Scientist: The target is a MarR family DNA-binding transcriptional regulator from Eubacteriales: MFSSTDALKVGQAFARGYNRALGGMAEEWGLSRAEVDVLLFLQNNPGCNTAREVVELRGMAKSGVSKAVDALVRRGYLAAAPDGRDRRVVRLELLPAARPAVEAGCAAQAAFWERLRRGISPQEGAVMAAVFAKLMDNLKDC

The starting minibinder is: SPEEKREFARRFLAAERKLLELLKEAEESDDPDAEEEEERLEILKVLFKIARTVIFDMGDEEFFREIAESLQ

Here is the predicted structure of the unmutated complex.
């Protein structure tokens, strides 16, 4: 029987494997892990380009995002500017100089994901997605 | 499309907030059934954390698309 302890173990193994993959990439490129996380979030979620979205969707601490953004701007990898309509919103844009690092990070993510899904059929993946969608809908009604 | 991803993100965050709310209520409850409910909600919390990473950190389009289409 699958318990909350079993789920925690799976989650921890997932986190360790992912953190190892991205930590290696970050070290190779002389970037902090937070900096890599910001770059890859922006690359992988076009249109979700505000500092608040990085905090909420990526699940990073506000101070960590601020520090990483400042470092990436100094490095010439990122532009950060207040939104033209709401100055409280900070919008982020990947700059061309970041492309080699972004490509390396995306490759690390892809390699990790490919290893993780070995033996999972497309049908199994579709079932998982459908179940998750139902959970999201049911939680709305609670 | 970016609009689709942003709308999905709103729904995802709302569901996650509700889950954490229910978990907090179960943790604080005197109800005899609360312990088993807490167990189930902890499992879902792990699932949401993994899903968040796959969808938003990694940007996996297949998983995102299948969930988004099922929500239609």
């Amino acid at each position: 029987m699958f318990s909350s302890t079993d789920a925690l173990k799976v989650g921890q193994a997932f986190a360790r494997g992912y953190n190892r993959a991205l930590g290696g990439m970050a070290e190779e490129w002389g970037l902090s892990r937070a900096e890599v996380d910001v770059l890859l979030f922006l690359q992988n979620n076009p249109g979700c380009n505000t500092a608040r979205e990085v905090v909420e969707l990526r699940g990073m601490a506000k101070s960590g995002v601020s520090k990483a953004v400042d470092a990436l701007v100094r490095r010439g990898y990122l532009a950060a500017a207040p939104d033209g309509r709401d100055r409280r919103v900070v919008r982020l844009e990947l700059l061309p100089a970041a492309r080699p690092a972004v490509e390396a990070g995306c490759a690390a993510q892809a390699a990790f994901w490919e290893r993780l899904r070995r033996g999972i059929s497309p049908q199994e993946g579709a079932v998982m997605a459908a179940v998750f969608a139902k959970l999201m809908d049911n939680l709305k009604d609670c | 499309s970016p609009e689709e991803k942003r709308e999905f993100a709103r729904r995802f965050l709302a569901a996650e907030r509700k889950l954490l709310e229910l978990l907090k209520e179960a943790e604080e409850s005197d109800d005899p059934d609360a312990e088993e409910e807490e167990e189930r909600l902890e499992i879902l919390k792990v699932l949401f954390k993994i899903a968040r990473t796959v969808i938003f950190d990694m940007g996996d389009e297949e998983f995102f698309r299948e969930i988004a289409e099922s929500l239609q």

Colleague: All structures and binding effects here are predicted rather than measured.

Scientist: The first candidate puts glutamate in place of the binder's Arg6 and Leu71, and glycine in place of Ala51. On the target, Arg6 hydrogen-bonds to Gly47's backbone, Leu71 touches Ala133 and Met136, and Ala51 meets Phe132. Does this reduce binding?

Colleague: Yes, it reduces predicted binding. Glu6 sits near the target's like-charged Glu53, Gly51 only grazes Phe132, and Glu71 loses Met136. Repulsion and lost packing may both contribute.

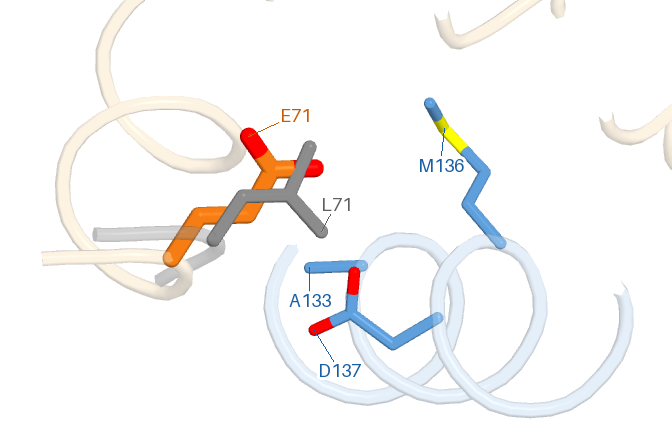
Glutamate in place of Leu71, near target Ala133 and Met136, with the old side chain gray, the new orange and target residues blue. Only one of the repeated predictions is pictured each time, with dashes for its possible hydrogen bonds; the description keeps to bonds found in a majority of the models.

Scientist: Next come aspartate in place of Glu39, which hydrogen-bonds to target Ser4; valine in place of Phe48, which covers Phe132, Met136 and Leu139; and lysine in place of Thr53, which touches Phe14 and Tyr18. Favourable or unfavourable?

Colleague: Unfavourable, as modelled. Asp39 still bonds to Ser4, but Val48 hardly reaches Phe132, and Lys53 loses Tyr18 and lies near the target's positive Arg58. Valine seems too small for that hydrophobic patch.

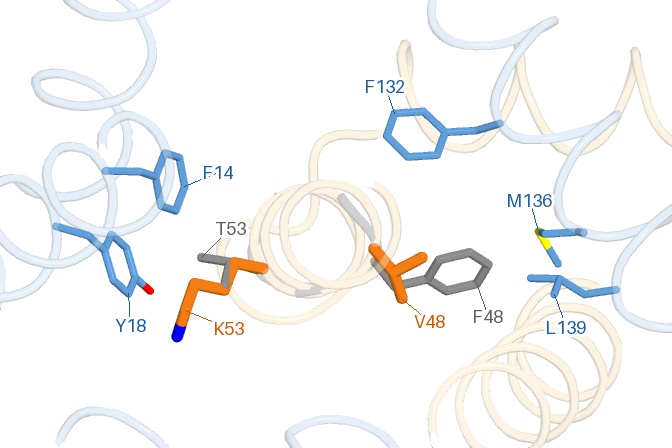
Lysine in place of Thr53 and valine in place of Phe48, with target Phe14, Tyr18 and Phe132.

Scientist: With alanine in place of that same Phe48, and phenylalanine in place of Leu44, which touches target Leu135, would binding get stronger?

Colleague: No, it is expected to weaken. Phe44 keeps Leu135, while Ala48 all but leaves the patch, making the missing ring the likelier cause.

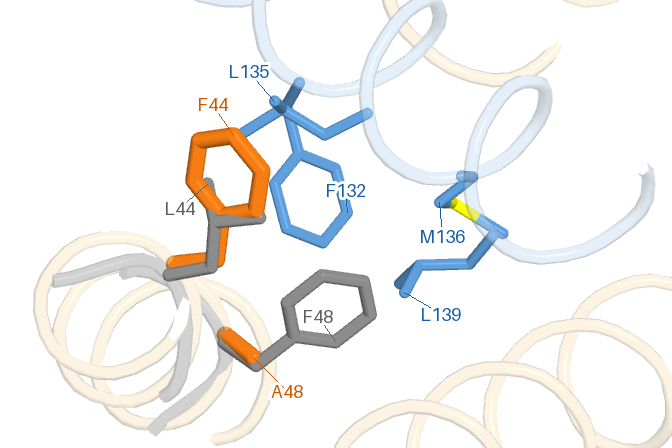
Alanine in place of Phe48 and phenylalanine in place of Leu44, with target Phe132 and Leu135.

Scientist: Take arginine in place of Phe48, tyrosine in place of Phe56 and glutamate in place of Asp57. Phe56 contacts target Asn45 and Leu57. Asp57 salt-bridges to target Arg58, touches Tyr18, and bonds through its backbone to Asn44 and Gln109. How does recognition change?

Colleague: Predicted recognition worsens greatly. No reliable bound arrangement emerges, so there are no contacts to interpret, though a charge in Phe48's hydrophobic site is plausibly costly.

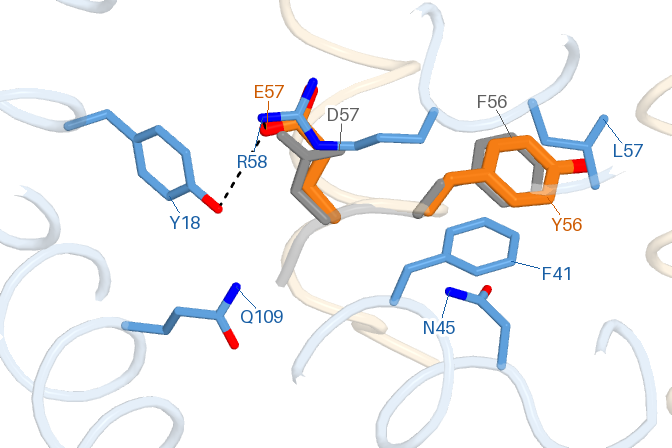
Glutamate in place of Asp57 and tyrosine in place of Phe56, with target Tyr18, Leu57 and Arg58.

Scientist: Rate tyrosine in place of Arg52 plus phenylalanine in place of Leu71 for affinity. Arg52 bonds to the target backbone at Glu56 and Leu57; Leu71 rests against Ala133 and Met136.

Colleague: Strongly negative, by prediction. Tyr52 loses the Glu56 bond, and Phe71 reaches target Asp137, whose salt bridge with binder Arg11 disappears. The bulky rings may disturb these polar contacts.

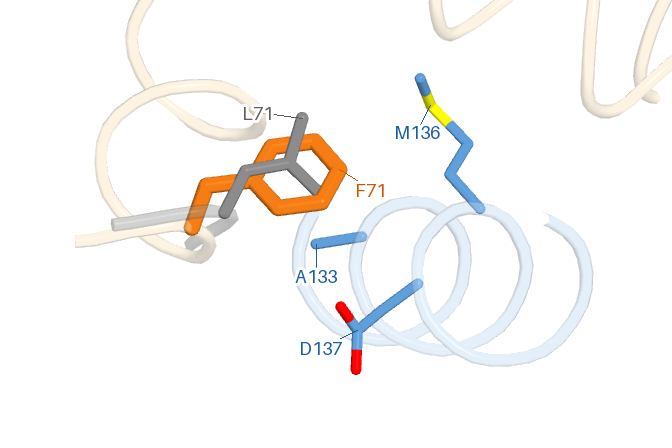
Phenylalanine in place of Leu71, with target Ala133, Met136 and Asp137.

Scientist: How does binding shift with tyrosine in place of Phe12, phenylalanine in place of Leu47 and asparagine in place of Phe48? Phe12 shares target Phe132 and Met136 with Phe48, while Leu47 brushes Phe132 and Leu135.

Colleague: Computed binding shifts sharply downward. Tyr12 keeps its partners and Phe47 meets target Phe2 and Phe132, but Asn48 loses Met136 and Leu139, and two salt bridges elsewhere go. The added packing apparently cannot compensate.

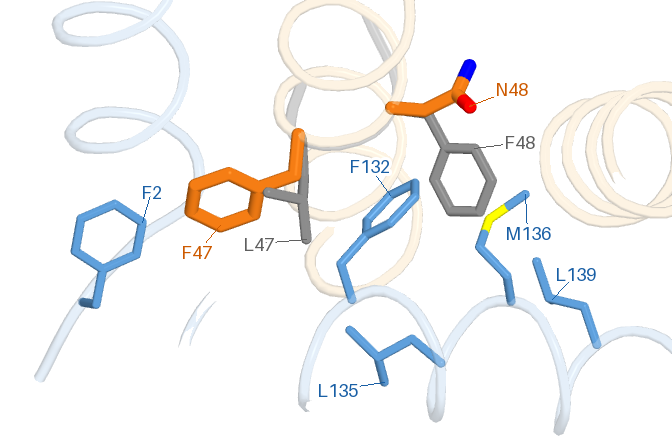
Asparagine in place of Phe48 and phenylalanine in place of Leu47, with target Phe2, Phe132 and Met136.

Scientist: Consider phenylalanine in place of Leu22, lysine in place of Glu39 and glutamine in place of Ile55. The originals respectively touch target Cys142, bond to Ser4 and skim Asn45. Does this reduce binding?

Colleague: Yes, severely in the prediction, with no dependable placement of the binder. Lysine cannot accept hydrogen bonds as glutamate does, but there are no contacts to confirm that explanation.

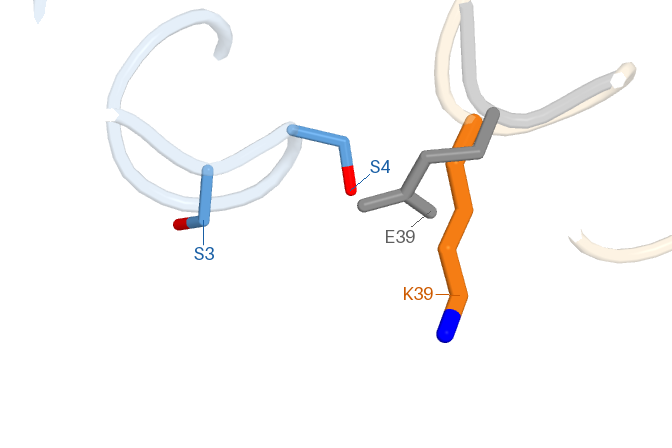
Lysine in place of Glu39, with target Ser3 and Ser4.

Scientist: Is it favourable to have tyrosine in place of Phe56, serine in place of Asp57 and tryptophan in place of Phe63? Their target partners include Leu57, Arg58 and Ala129, respectively.

Colleague: It is modelled as unfavourable. Tyr56 adds target Phe41, Trp63 adds Met128, and Ser57 trades the salt bridge for hydrogen bonds to Tyr18 and Arg58. These contacts reveal no clear culprit, and the starting design remains the running best.

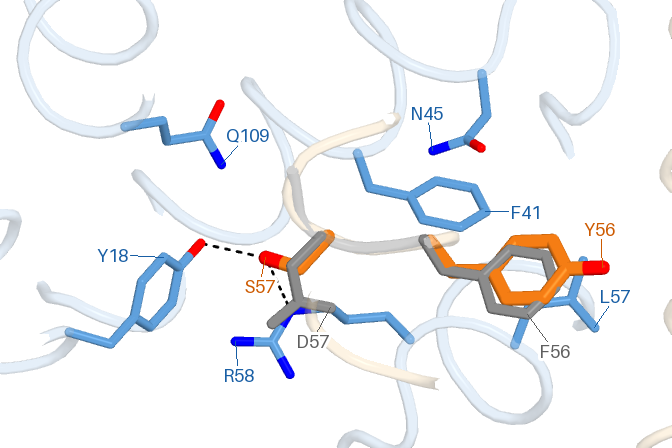
Serine in place of Asp57 and tyrosine in place of Phe56, with target Tyr18, Phe41 and Arg58.

Scientist: Suppose the binder carries arginine in place of Lys18 and isoleucine in place of Met58. Lys18 contacts target Leu139 and Cys142; Met58 nestles among Phe14, Tyr18, Gln109, Phe112 and Trp113. Would binding get stronger?

Colleague: Yes, it is predicted to strengthen, and both substitutions enter the running best. Arg18 preserves lysine's contacts. Ile58 gives up Phe14 but gains a backbone hydrogen bond to target Asn44. Isoleucine may seat the end of the second helix better, though neither substitution is tested alone.

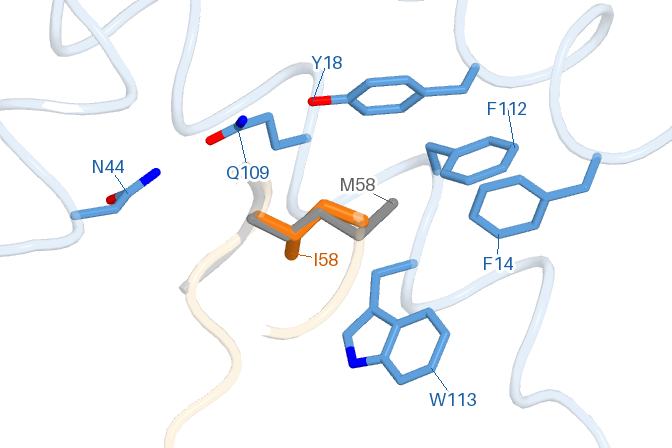
Isoleucine in place of Met58, with target Tyr18, Asn44, Phe112 and Trp113.

Scientist: How do glutamate in place of Pro2, which touches target Pro46 and Gly47, and asparagine in place of Glu66, which touches Ala126, alter recognition?

Colleague: Modelled recognition is about unchanged, so the running best stands. Glu2 keeps both partners, while Asn66 makes only glancing contact. These positions seem to tolerate polar replacements.

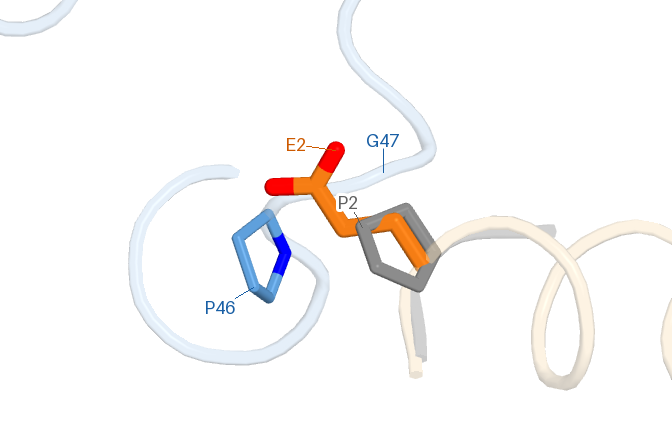
Glutamate in place of Pro2, with target Pro46 and Gly47.

Scientist: How would you rate arginine in place of Val54, which lies against target Trp113, with asparagine in place of Ile55, which skims Asn45?

Colleague: Very negative for expected affinity. Both contacts persist, but binder Pro2, Val46 and Ile58 lose target Pro46, Leu8 and Phe112, respectively. Making two hydrophobic neighbours polar may unsettle how the helix sits.

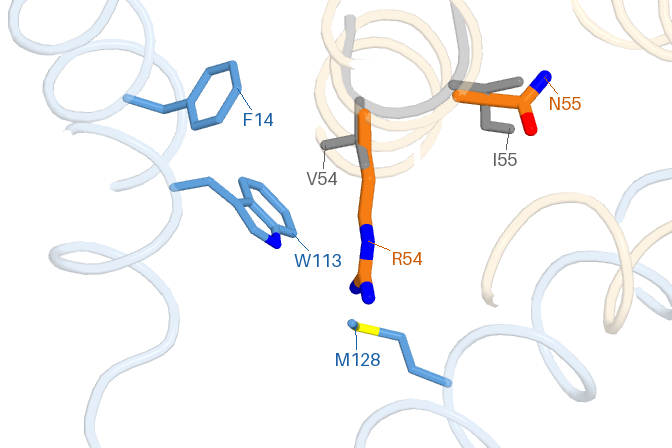
Arginine in place of Val54 and asparagine in place of Ile55, with target Phe14, Trp113 and Met128.

Scientist: Does binding shift with isoleucine in place of Arg18 and tyrosine in place of Glu66? Arg18 touches target Leu139 and bonds to Cys142's backbone; Glu66 meets Ala126.

Colleague: It shifts downward in the prediction. Tyr66 spreads across target Gly125, Ala126 and Ala129. Ile18 touches Leu139 and Lys140 but loses Cys142, perhaps at a cost, since its side chain cannot donate a hydrogen bond.

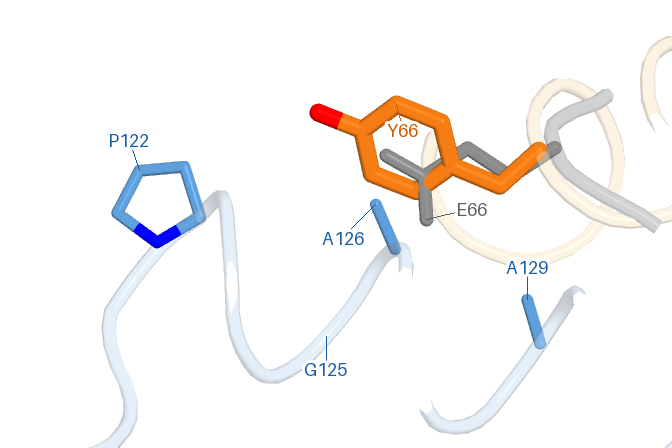
Tyrosine in place of Glu66, with target Gly125, Ala126 and Ala129.

Scientist: Now take histidine in place of Arg6, isoleucine in place of Phe12 and leucine in place of Ser70. On the target, Arg6 bonds to Gly47, Phe12 meets Phe132 and Met136, and Ser70 grazes Ala130 and Ala133. Is binding reduced?

Colleague: Yes, computed binding falls steeply. His6 adds target Cys48 and Glu53, Ile12 keeps its partners, and Leu70 packs more fully. Binder Pro2 and Arg18 lose target Pro46 and Leu139, but the contacts hardly explain so large a drop.

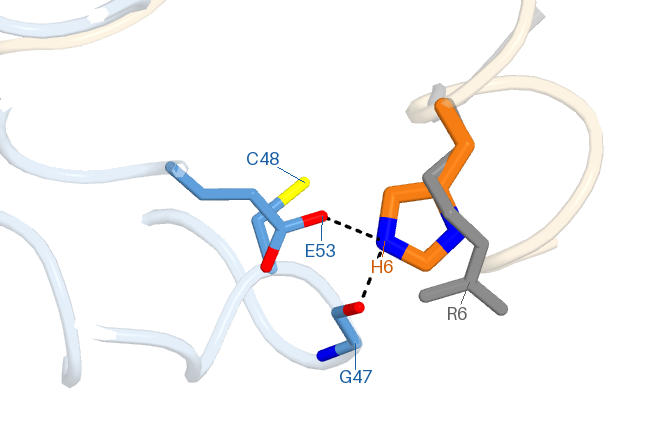
Histidine in place of Arg6, with target Gly47, Cys48 and Glu53.

Scientist: What about tyrosine in place of Ala51, beside target Phe132, and glycine in place of Asp60, which hydrogen-bonds to Trp113? Favourable or unfavourable?

Colleague: Unfavourable, by prediction. Tyr51 keeps Phe132 and bonds to target Met128's backbone, but Gly60 has no lasting contact. Losing the Trp113 bond and loosening the binder's loop could outweigh the gain.

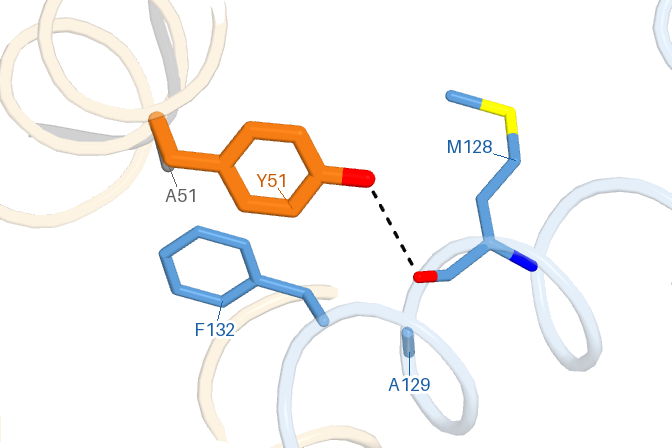
Tyrosine in place of Ala51, with target Met128, Ala129 and Phe132.

Scientist: Would binding strengthen with methionine in place of both Pro2 and Phe56, and leucine in place of Glu66? They currently rest on target Pro46 and Gly47, on Leu57, and on Ala126, respectively.

Colleague: No, it is expected to weaken. Met2 keeps only Gly47, Met56 exchanges Leu57 for target Phe41, and Leu66 moves to Ala129. Binder Phe12 and Ile58 also lose target Phe132 and Phe112, suggesting poorer hydrophobic packing.

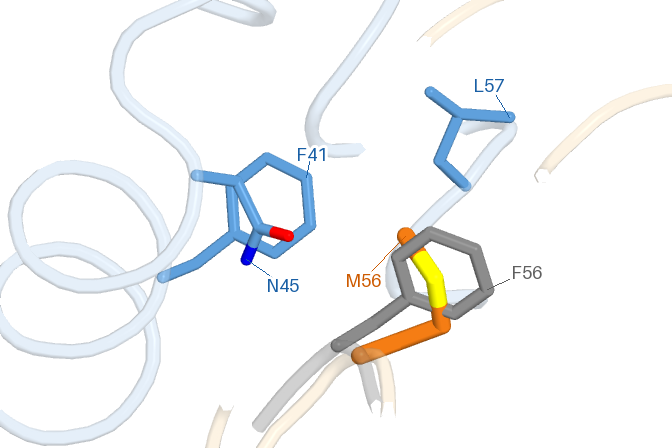
Methionine in place of Phe56, with target Phe41, Asn45 and Leu57.

Scientist: Consider phenylalanine in place of Lys49, lysine in place of Arg52 and glycine in place of Asp57. Lys49 has no stable target partner, Arg52 bonds to target Glu56 and Leu57, and Asp57's side chain engages Tyr18 and Arg58. How does recognition change?

Colleague: Predicted recognition improves, and all three join the running best. Phe49 settles against target Phe14 and Ala15. Lys52 keeps the Glu56 bond and touches Leu57. Gly57 loses Tyr18 and the salt bridge but retains the backbone bonds to target Asn44 and Gln109. The new aromatic packing plausibly helps, though its contribution is not isolated.

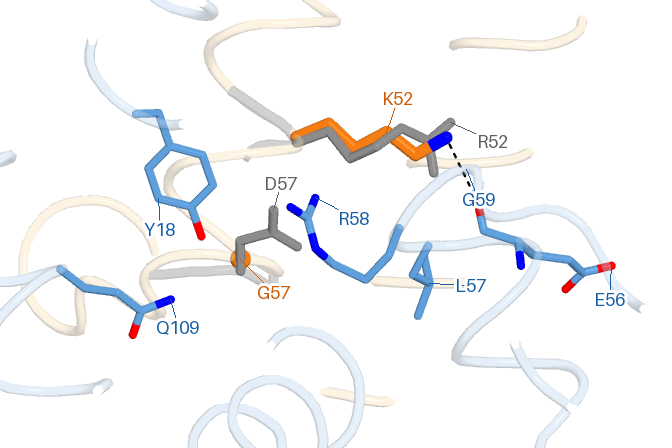
Glycine in place of Asp57 and lysine in place of Arg52, with target Glu56, Leu57, Arg58 and Gln109.

Scientist: Which design is best overall?

Colleague: The predictions favour that last candidate, carrying Arg18, Phe49, Lys52, Gly57 and Ile58: SPEEKREFARRFLAAERRLLELLKEAEESDDPDAEEEEERLEILKVLFFIAKTVIFGIGDEEFFREIAESLQ

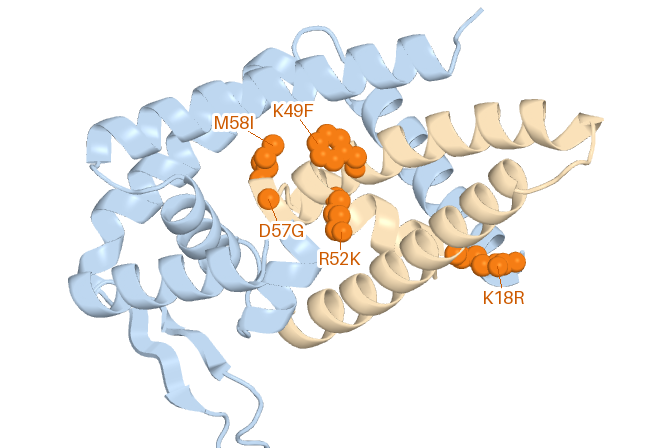
The final complex, with the target pale blue, the binder pale orange and side chains that differ from the start as orange spheres.

Scientist: So what does this target want from a binder?

Colleague: The predictions favour hydrophobic cover over two target surfaces. Binder Phe12 and Phe48 cover the patch around Phe132 and Met136, while Phe49, Val54 and Ile58 meet the aromatic cluster including Phe14 and Trp113. Around these, they favour hydrogen-bond donors at binder positions 6, 18 and 52, and acceptors at 39 and 60. Position 57 can bond through its backbone alone, so its salt bridge appears dispensable in the final setting.

They disfavour small or polar replacements for Phe48, replacing Phe56, polar residues at 54 and 55 together, and new like charges near target Glu53 or Arg58. Extra contacts alone do not ensure better predicted binding. Because every candidate combines substitutions, each single-position lesson remains an inference.